# Nanobody side chains against a HicA family toxin

How can a binder grip a surface where flexible, positively charged lysines and arginines mix with exposed backbone, a histidine and a few hydrophobic side chains? That is the problem at this site on a type II toxin-antitoxin system HicA family toxin from Pseudomonadota. Every structure and binding verdict here is predicted from a computed interface, not measured.

Target: MPEGYYKDIISYLKKSGFHRAKGGKGSHEKWIGPDGTRVLVPRSSKSRHTANAIMKDAGIDHKF

Starting nanobody: QVQLQESGGGLVQPGGSLRLSCAASGFTLDPAGMYWVRQAPGEGREWVSVIMLEEDEPYYADSVKGRFTIARDNVKNTLYLLMDSLKSDDTAVYYCAAYTYDEEAGDYVLHWGQGTQVTVSS

In silico complex, binder last:
């Protein structure tokens, strides 16, 4: 699995009602929440810092 | 033009069941995400369930998991919410919502229905 934090990030996004959308950039997927919050998620990030930044941007109270 | 029309709300007893329908027009039910969202009196909007065509498994808010089922009928272009084991806390206006891609905006635009009232009272 090439993902580092990807699978866990996606699991938290889905539990918060985010869905995958078209229009990502490069190796990043776009995810949109029920309130219109948009986050970009790298498919292969190994960075805890990046994972935590995504959680904060999504408004999810979780730290890796 | 995208339009969403909910129906099927009403007054039910606790423990009862209800099926909500959302008829979609102006697009096929092939967008990035379709939602049921509810708003209880004096509360903000709370997402209930989301379904996407790319994935077989829909997602549910913890408050409704195991009791509600989201489903879609692409032939009728209709989204459903099957609600079982209803509780007083489920009393709310239920909205259907859908993200559709707008080429002029270069992004997804959220469309809402008018809402249908569900009241659970003994």
């Amino acid at each position: 699995m090439p993902e580092g934090y990807y699978k866990d990030i996606i699991s938290y996004l889905k539990k918060s009602g985010f869905h995958r959308a078209k229009g990502g950039k490069g190796s990043h997927e776009k995810w949109i929440g029920p309130d219109g919050t948009r986050v970009l998620v790298p498919r292969s990030s190994k960075s805890r810092h990046t994972a935590n930044a995504i959680m904060k941007d999504a408004g999810i109270d979780h730290k890796f | 033009q995208v339009q969403l029309q909910e129906s099927g709300g009403g007054l039910v007893q606790p423990g009862g069941s209800l099926r909500l329908s959302c008829a979609a027009s102006g697009f096929t039910l092939d967008p990035a995400g379709m939602y049921w969202v509810r708003q209880a009196p004096g509360e903000g909007r709370e997402w209930v369930s989301v379904i996407m065509l790319e994935e077989d498994e829909p997602y549910y808010a913890d408050s409704v998991k195991g009791r509600f089922t989201i489903a879609r009928d692409n032939v009728k272009n209709t989204l459903y919410l099957l609600m079982d084991s209803l509780k007083s806390d489920d009393t709310a206006v239920y909205y259907c919502a859908a993200y559709t891609y707008d080429e002029e905006a270069g992004d997804y635009v959220l469309h809402w229905g008018q809402g249908t009232q569900v009241t659970v009272s003994s």

Numbering is sequential along each chain, with no antibody scheme. Residues are the binder's unless marked as the target's. Each trial is compared with the parent, the best design so far.

## A32→S, V50→P and M52→V

What follows from changing CDR1 and CDR2 together?

Prediction: The modelled interface deteriorates. In the parent, A32 rests on target A21, M52 lies against target H19, and V50 grazes the site. The variant cannot be placed reliably, leaving the cause open.

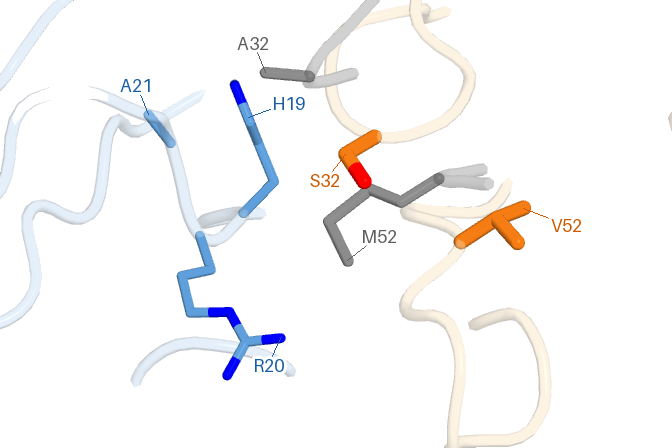
A32→S and M52→V, with old side chains gray, new ones orange, and target H19, R20 and A21 blue. Here and below, any dashes link polar atoms that lie close in one sampled model; the text counts only contacts that most of the models share.

## Y59→N and D107→G

How do smaller residues fare in CDR2 and CDR3?

Prediction: The effect is negative. Y59's ring meets target K14, and D107 forms salt bridges with target K30 and R38. Both ring and charge go, but no dependable pose shows which matters.

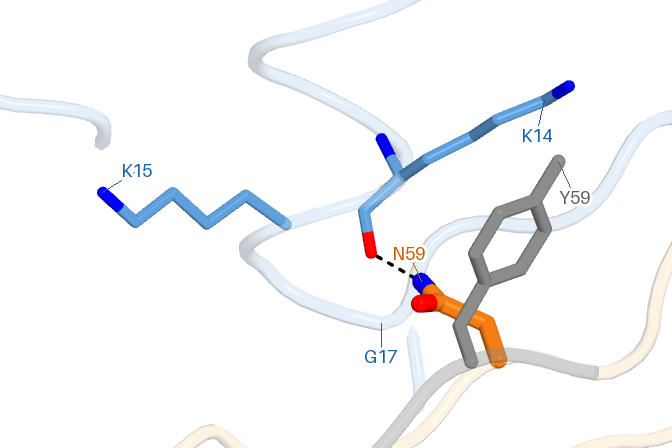
Y59→N beside target K14, K15 and G17.

## E104→D

Does shortening this CDR3 acid matter?

Prediction: The modelled interface is essentially unchanged, and the parent stays. Neither acid holds a steady target contact, although Y108 stops packing against target K22.

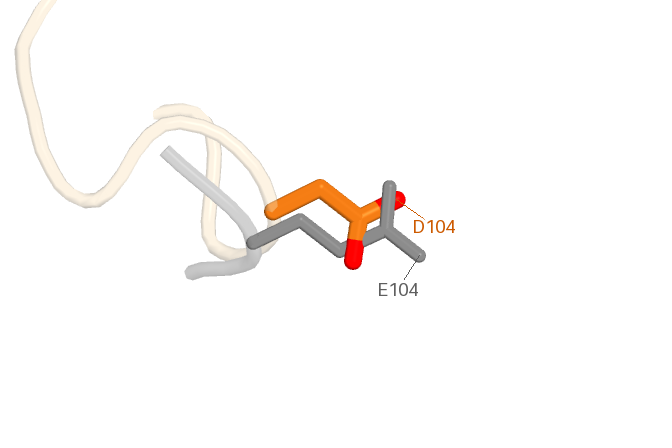
E104→D, with no target residue near enough to draw.

## A32→S

What does adding a hydroxyl in CDR1 do?

Prediction: The modelled interface improves, and S32 is carried forward. Serine keeps alanine's contact with target A21 and adds a hydrogen bond to target H19. This apparently outweighs Y108's lost hydrogen bond to the target K22 backbone.

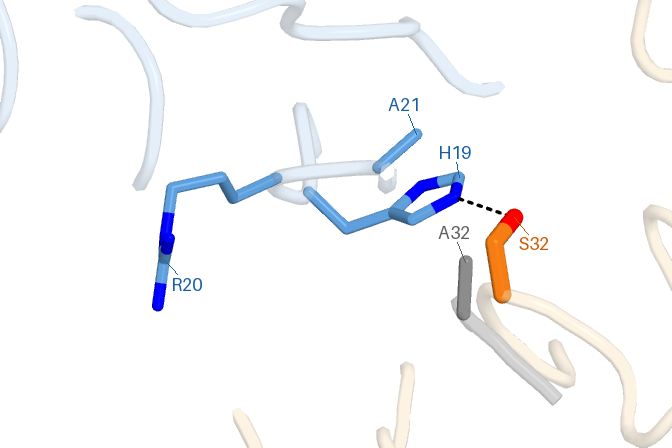
A32→S beside target H19, R20 and A21.

## V50→Q and Y108→F

What if CDR2 gains an amide while CDR3 loses a hydroxyl?

Prediction: The effect is strongly negative. V50 lightly touches target G17 and H19, while Y108 lies against target A21 and I32. Glutamine might crowd the target loop, but without a trustworthy pose neither substitution can be singled out.

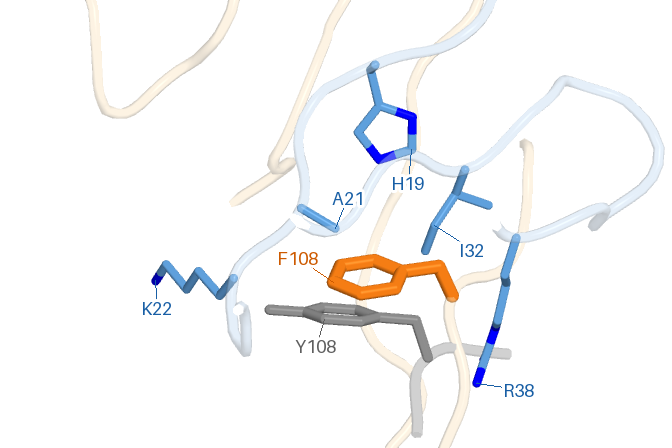
Y108→F near target A21, K22, I32 and R38.

## Y35→P and D107→P

How does proline fare in CDR1 and CDR3?

Prediction: The modelled interface deteriorates sharply, and no reliable pose emerges. Y35 hydrogen-bonds to target H19 and the target G17 backbone, and D107 pairs with positive charges. Proline's side chain can do neither job and may also distort the binder's backbone.

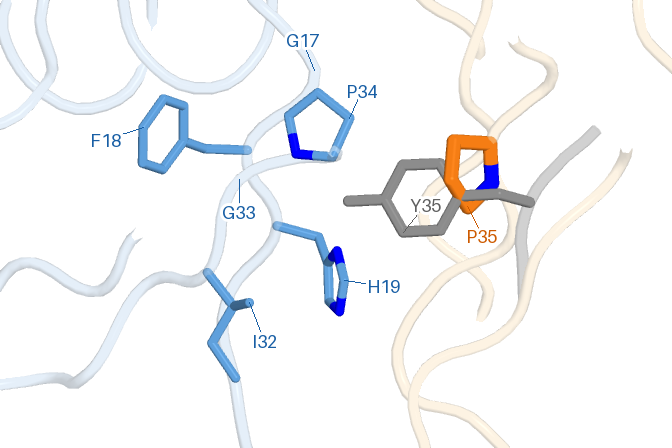
Y35→P near target G17, H19 and P34.

## Y59→W and D107→Y

What comes of adding aromatic bulk?

Prediction: A large negative effect results, with the binder's placement uncertain. Tryptophan enlarges the ring beside target K14, while tyrosine removes the charge facing target K30 and R38. Either could be responsible.

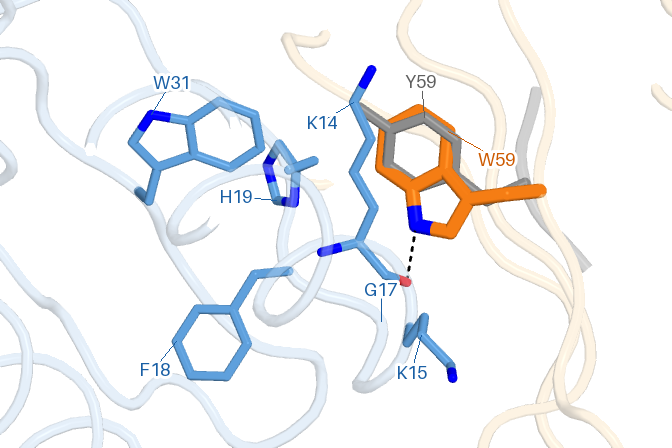
Y59→W near target K14, G17 and F18.

## Y35→W, Y59→S and Y99→N

What happens when a tyrosine in each CDR is replaced?

Prediction: The modelled interface deteriorates. W35 keeps the hydrogen bond to target G17 but loses that to target H19, and S59 scarcely reaches target K14. N99 trades hydrogen bonds with the target backbone at G33 and G36 for a bond to target H19, which S32 releases. The individual costs cannot be separated.

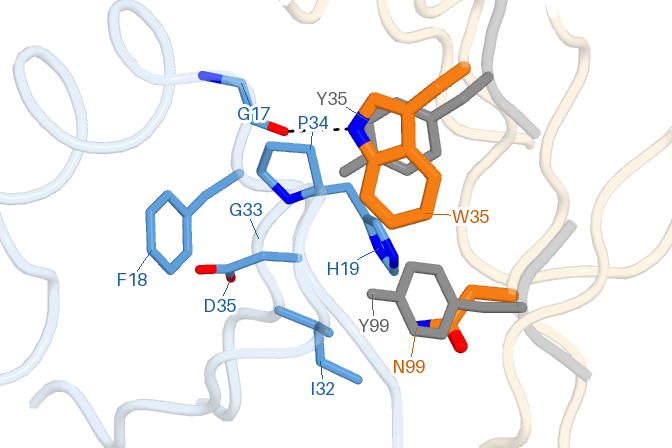
Y35→W and Y99→N near target G17, H19, I32 and P34.

## S32→Y

How does a hydroxyl on a larger side chain compare?

Prediction: The effect is negative. Tyrosine gives up serine's contacts with target H19 and A21 and only brushes target K22. Its ring probably carries the hydroxyl too far out to bond with the histidine.

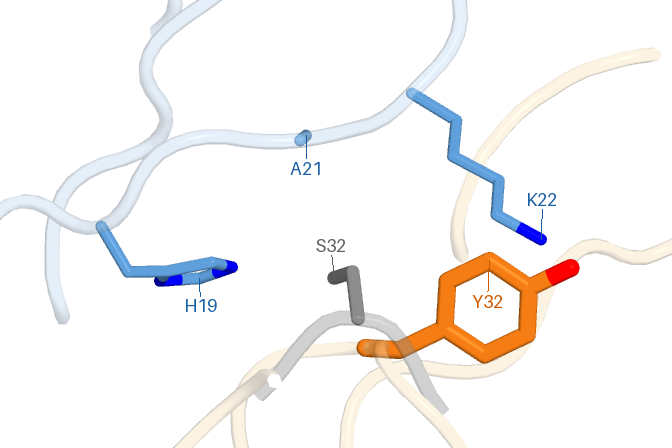
S32→Y beside target H19, A21 and K22.

## Y108→I

What if a branched side chain replaces this CDR3 ring?

Prediction: With isoleucine, the modelled interface deteriorates. Packing on target I32 and the backbone hydrogen bond to target R38 survive, but contact with target A21 goes, as does D107's salt bridge to target K30. A broad ring seems to span this surface better.

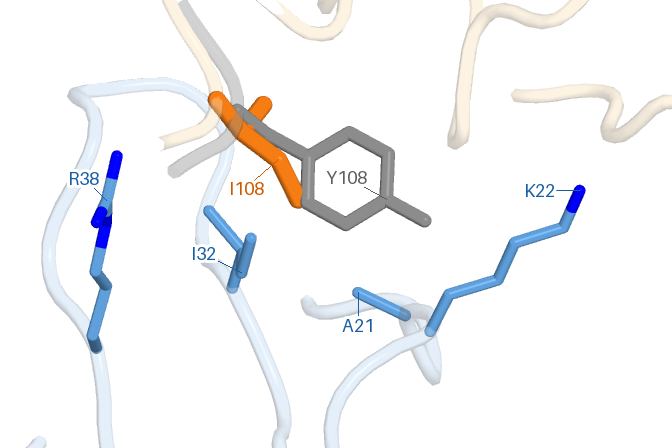
Y108→I near target A21, I32 and R38.

## V50→S

How does a small polar residue fare here in CDR2?

Prediction: The effect is strongly negative, and no pose is dependable. Valine's faint contacts with target G17 and H19 do not explain so large a loss. It may instead support neighbouring binder side chains.

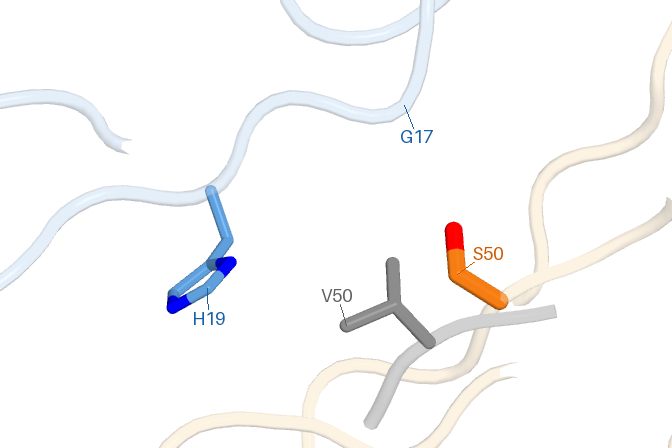
V50→S beside target G17 and H19.

## L29→S and Y99→F

What if CDR1 gains a hydroxyl and CDR3 loses one?

Prediction: The effect is positive, and both substitutions enter the parent. F99 gives up tyrosine's hydrogen bonds but packs against target H19, I32 and G36, suggesting that a nonpolar side chain suffices. Elsewhere, M52 reaches target W31, E54 pairs with target R20, and E57 with target K14. Position 29 has no steady contact before or after, yet could contribute indirectly.

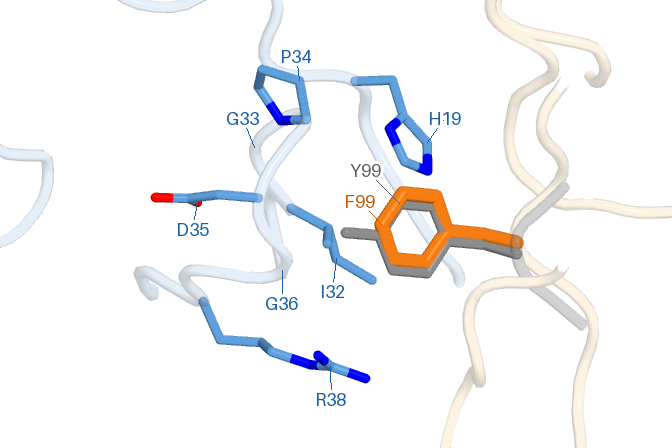
Y99→F near target H19, I32 and G36.

## S32→N, F99→W and L110→M

What do larger or longer side chains do here?

Prediction: The modelled interface deteriorates greatly. N32 hydrogen-bonds to the target R20 backbone instead of target H19, and M52 loses its packing on target R20 and W31. W99 and M110 keep their predecessors' contacts, which makes N32 a suspect without proving it responsible.

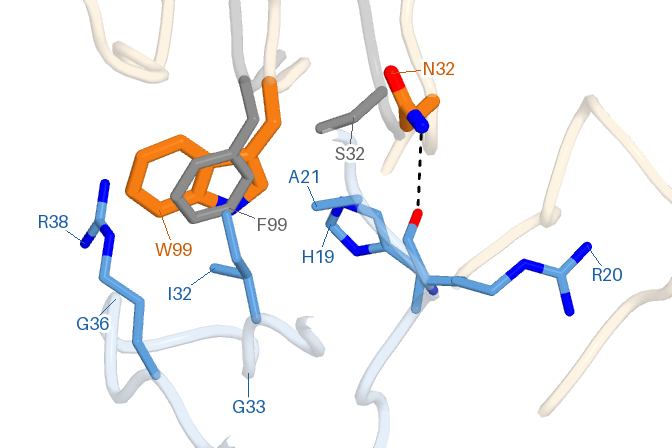
F99→W and S32→N near target H19, R20, I32 and G36.

## Y35→W and D107→Y

How do these aromatic substitutions behave together?

Prediction: Their effect is strongly negative. They remove the hydroxyl near target G17 and H19 and the acid paired with target K30 and R38. Lost polar contacts are a plausible cause, though the variant has no reliable pose to confirm it.

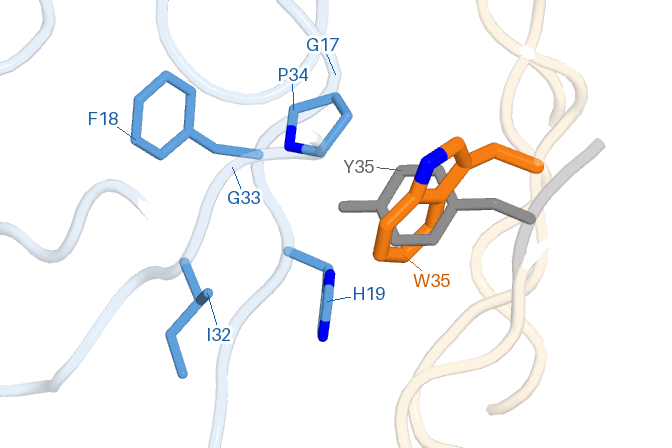
Y35→W near target G17, H19 and P34.

## E55→A, F99→V and L110→F

What if CDR2 loses an acid while CDR3 relocates a ring?

Prediction: The modelled interface improves, and this variant becomes the parent. A55 loses the salt bridge to target R20, and V99 retains only target H19. Where leucine merely grazes target P34, F110 covers target I32, P34 and G36, and Y108 gains contacts with target K22 and K30. Redistributed packing may help, but no substitution is isolated.

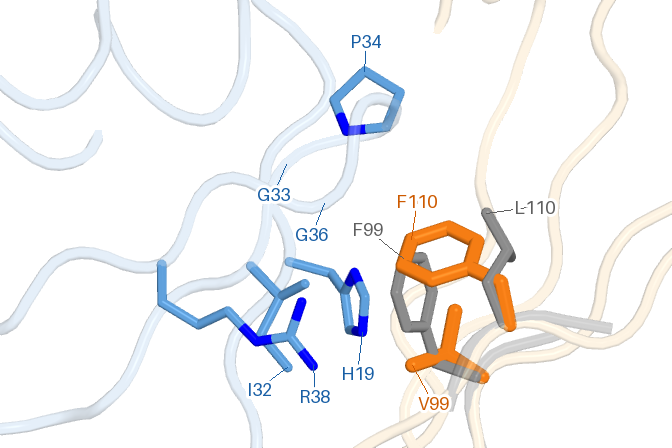
F99→V and L110→F near target H19, I32, P34 and G36.

## S32→A

What does removing the hydroxyl do in this parent?

Prediction: The effect is negative. Alanine loses the hydrogen bond to target H19 and the packing on target A21, while M52 loses target R20 and W31. Serine may help seat its neighbours as well as itself.

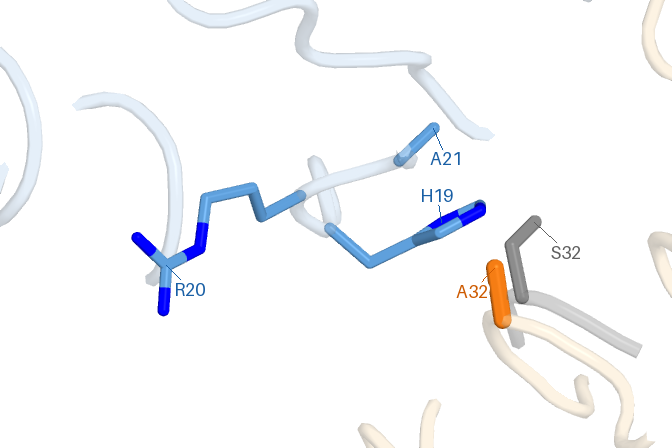
S32→A beside target H19, R20 and A21.

## Y35→L and Y59→F

How do nonpolar replacements for these tyrosines fare?

Prediction: The modelled interface deteriorates severely, leaving no credible pose. In the parent, Y35 hydrogen-bonds to target G17, H19 and I32, and Y59 to the target F18 backbone. Neither new side chain can form such bonds, which may explain the loss.

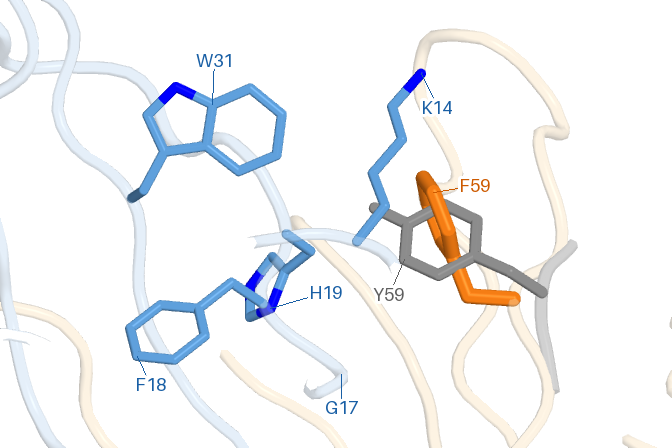
Y59→F, with the variant laid onto the parent's pose, near target K14, G17 and F18.

## E54→N

What if this CDR2 acid becomes a shorter amide?

Prediction: The effect is negative. The salt bridge to target R20 disappears, along with E57's pairing with target K14 and M52's packing on target R20 and W31. The charge probably helps anchor the whole loop.

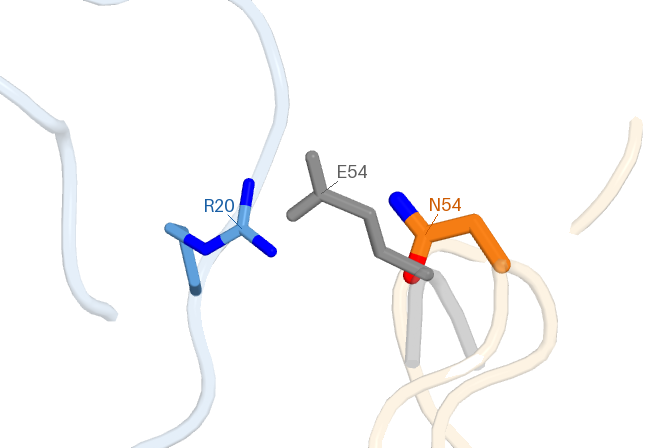
E54→N beside target R20.

## F110→L

What does returning to leucine do?

Prediction: The effect is roughly neutral, so F110 stays. Leucine meets target D35 instead of target I32, P34 and G36. Meanwhile, V99 reaches target I32 and the binder's G33 backbone bonds to target H19, perhaps compensating. The earlier gain therefore seems not to require F110.

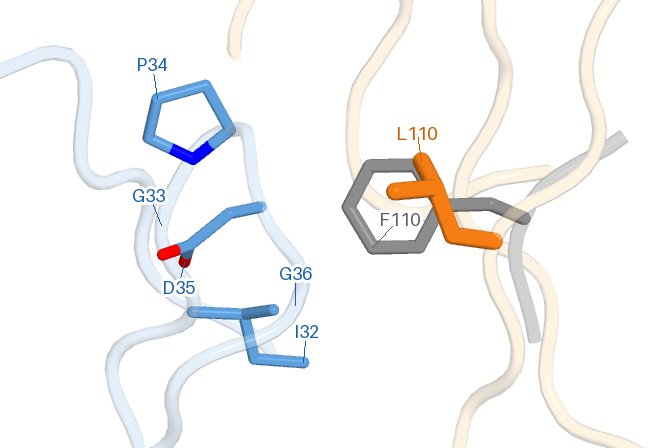
F110→L near target I32, P34, D35 and G36.

## The design with L29→S, A32→S, E55→A, Y99→V and L110→F

This combination ranks best. Its modelled interface improves greatly on the start, though it is predicted with only moderate confidence.

Final nanobody: QVQLQESGGGLVQPGGSLRLSCAASGFTSDPSGMYWVRQAPGEGREWVSVIMLEADEPYYADSVKGRFTIARDNVKNTLYLLMDSLKSDDTAVYYCAAVTYDEEAGDYVFHWGQGTQVTVSS

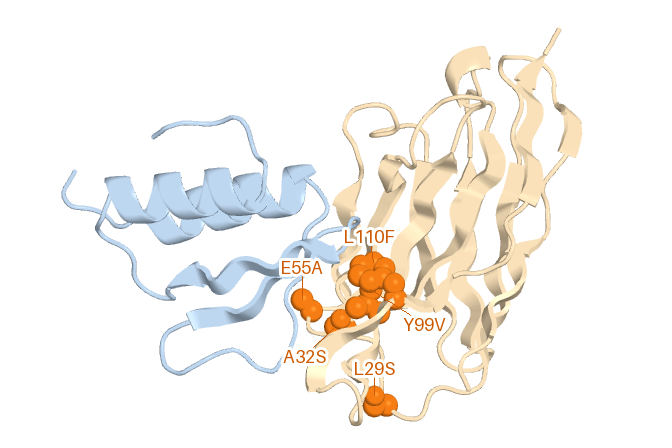
The final complex, with the target pale blue, the binder pale orange and side chains that differ from the start as orange spheres.

What does this target want from a binder? Around target H19, the predictions favor a small hydrogen-bonding serine at 32, tyrosine at 35, and nonpolar packing from M52 and position 99. Aromatic Y59 and Y108 extend the interface, as does framework W47, which is untested.

The predictions also favor acids facing the positive charges: E54 at target R20, and D107 at target K30 and R38. E57 and D62 pair with target K14 and K15, though neither is varied. Position 110 accepts phenylalanine or leucine.

They disfavor larger residues at 32, replacing V50 with serine, neutralizing E54 and exchanging Y108's ring for isoleucine. Every variant that alters Y35, Y59 or D107 also fares worse, although that evidence comes only from combined substitutions.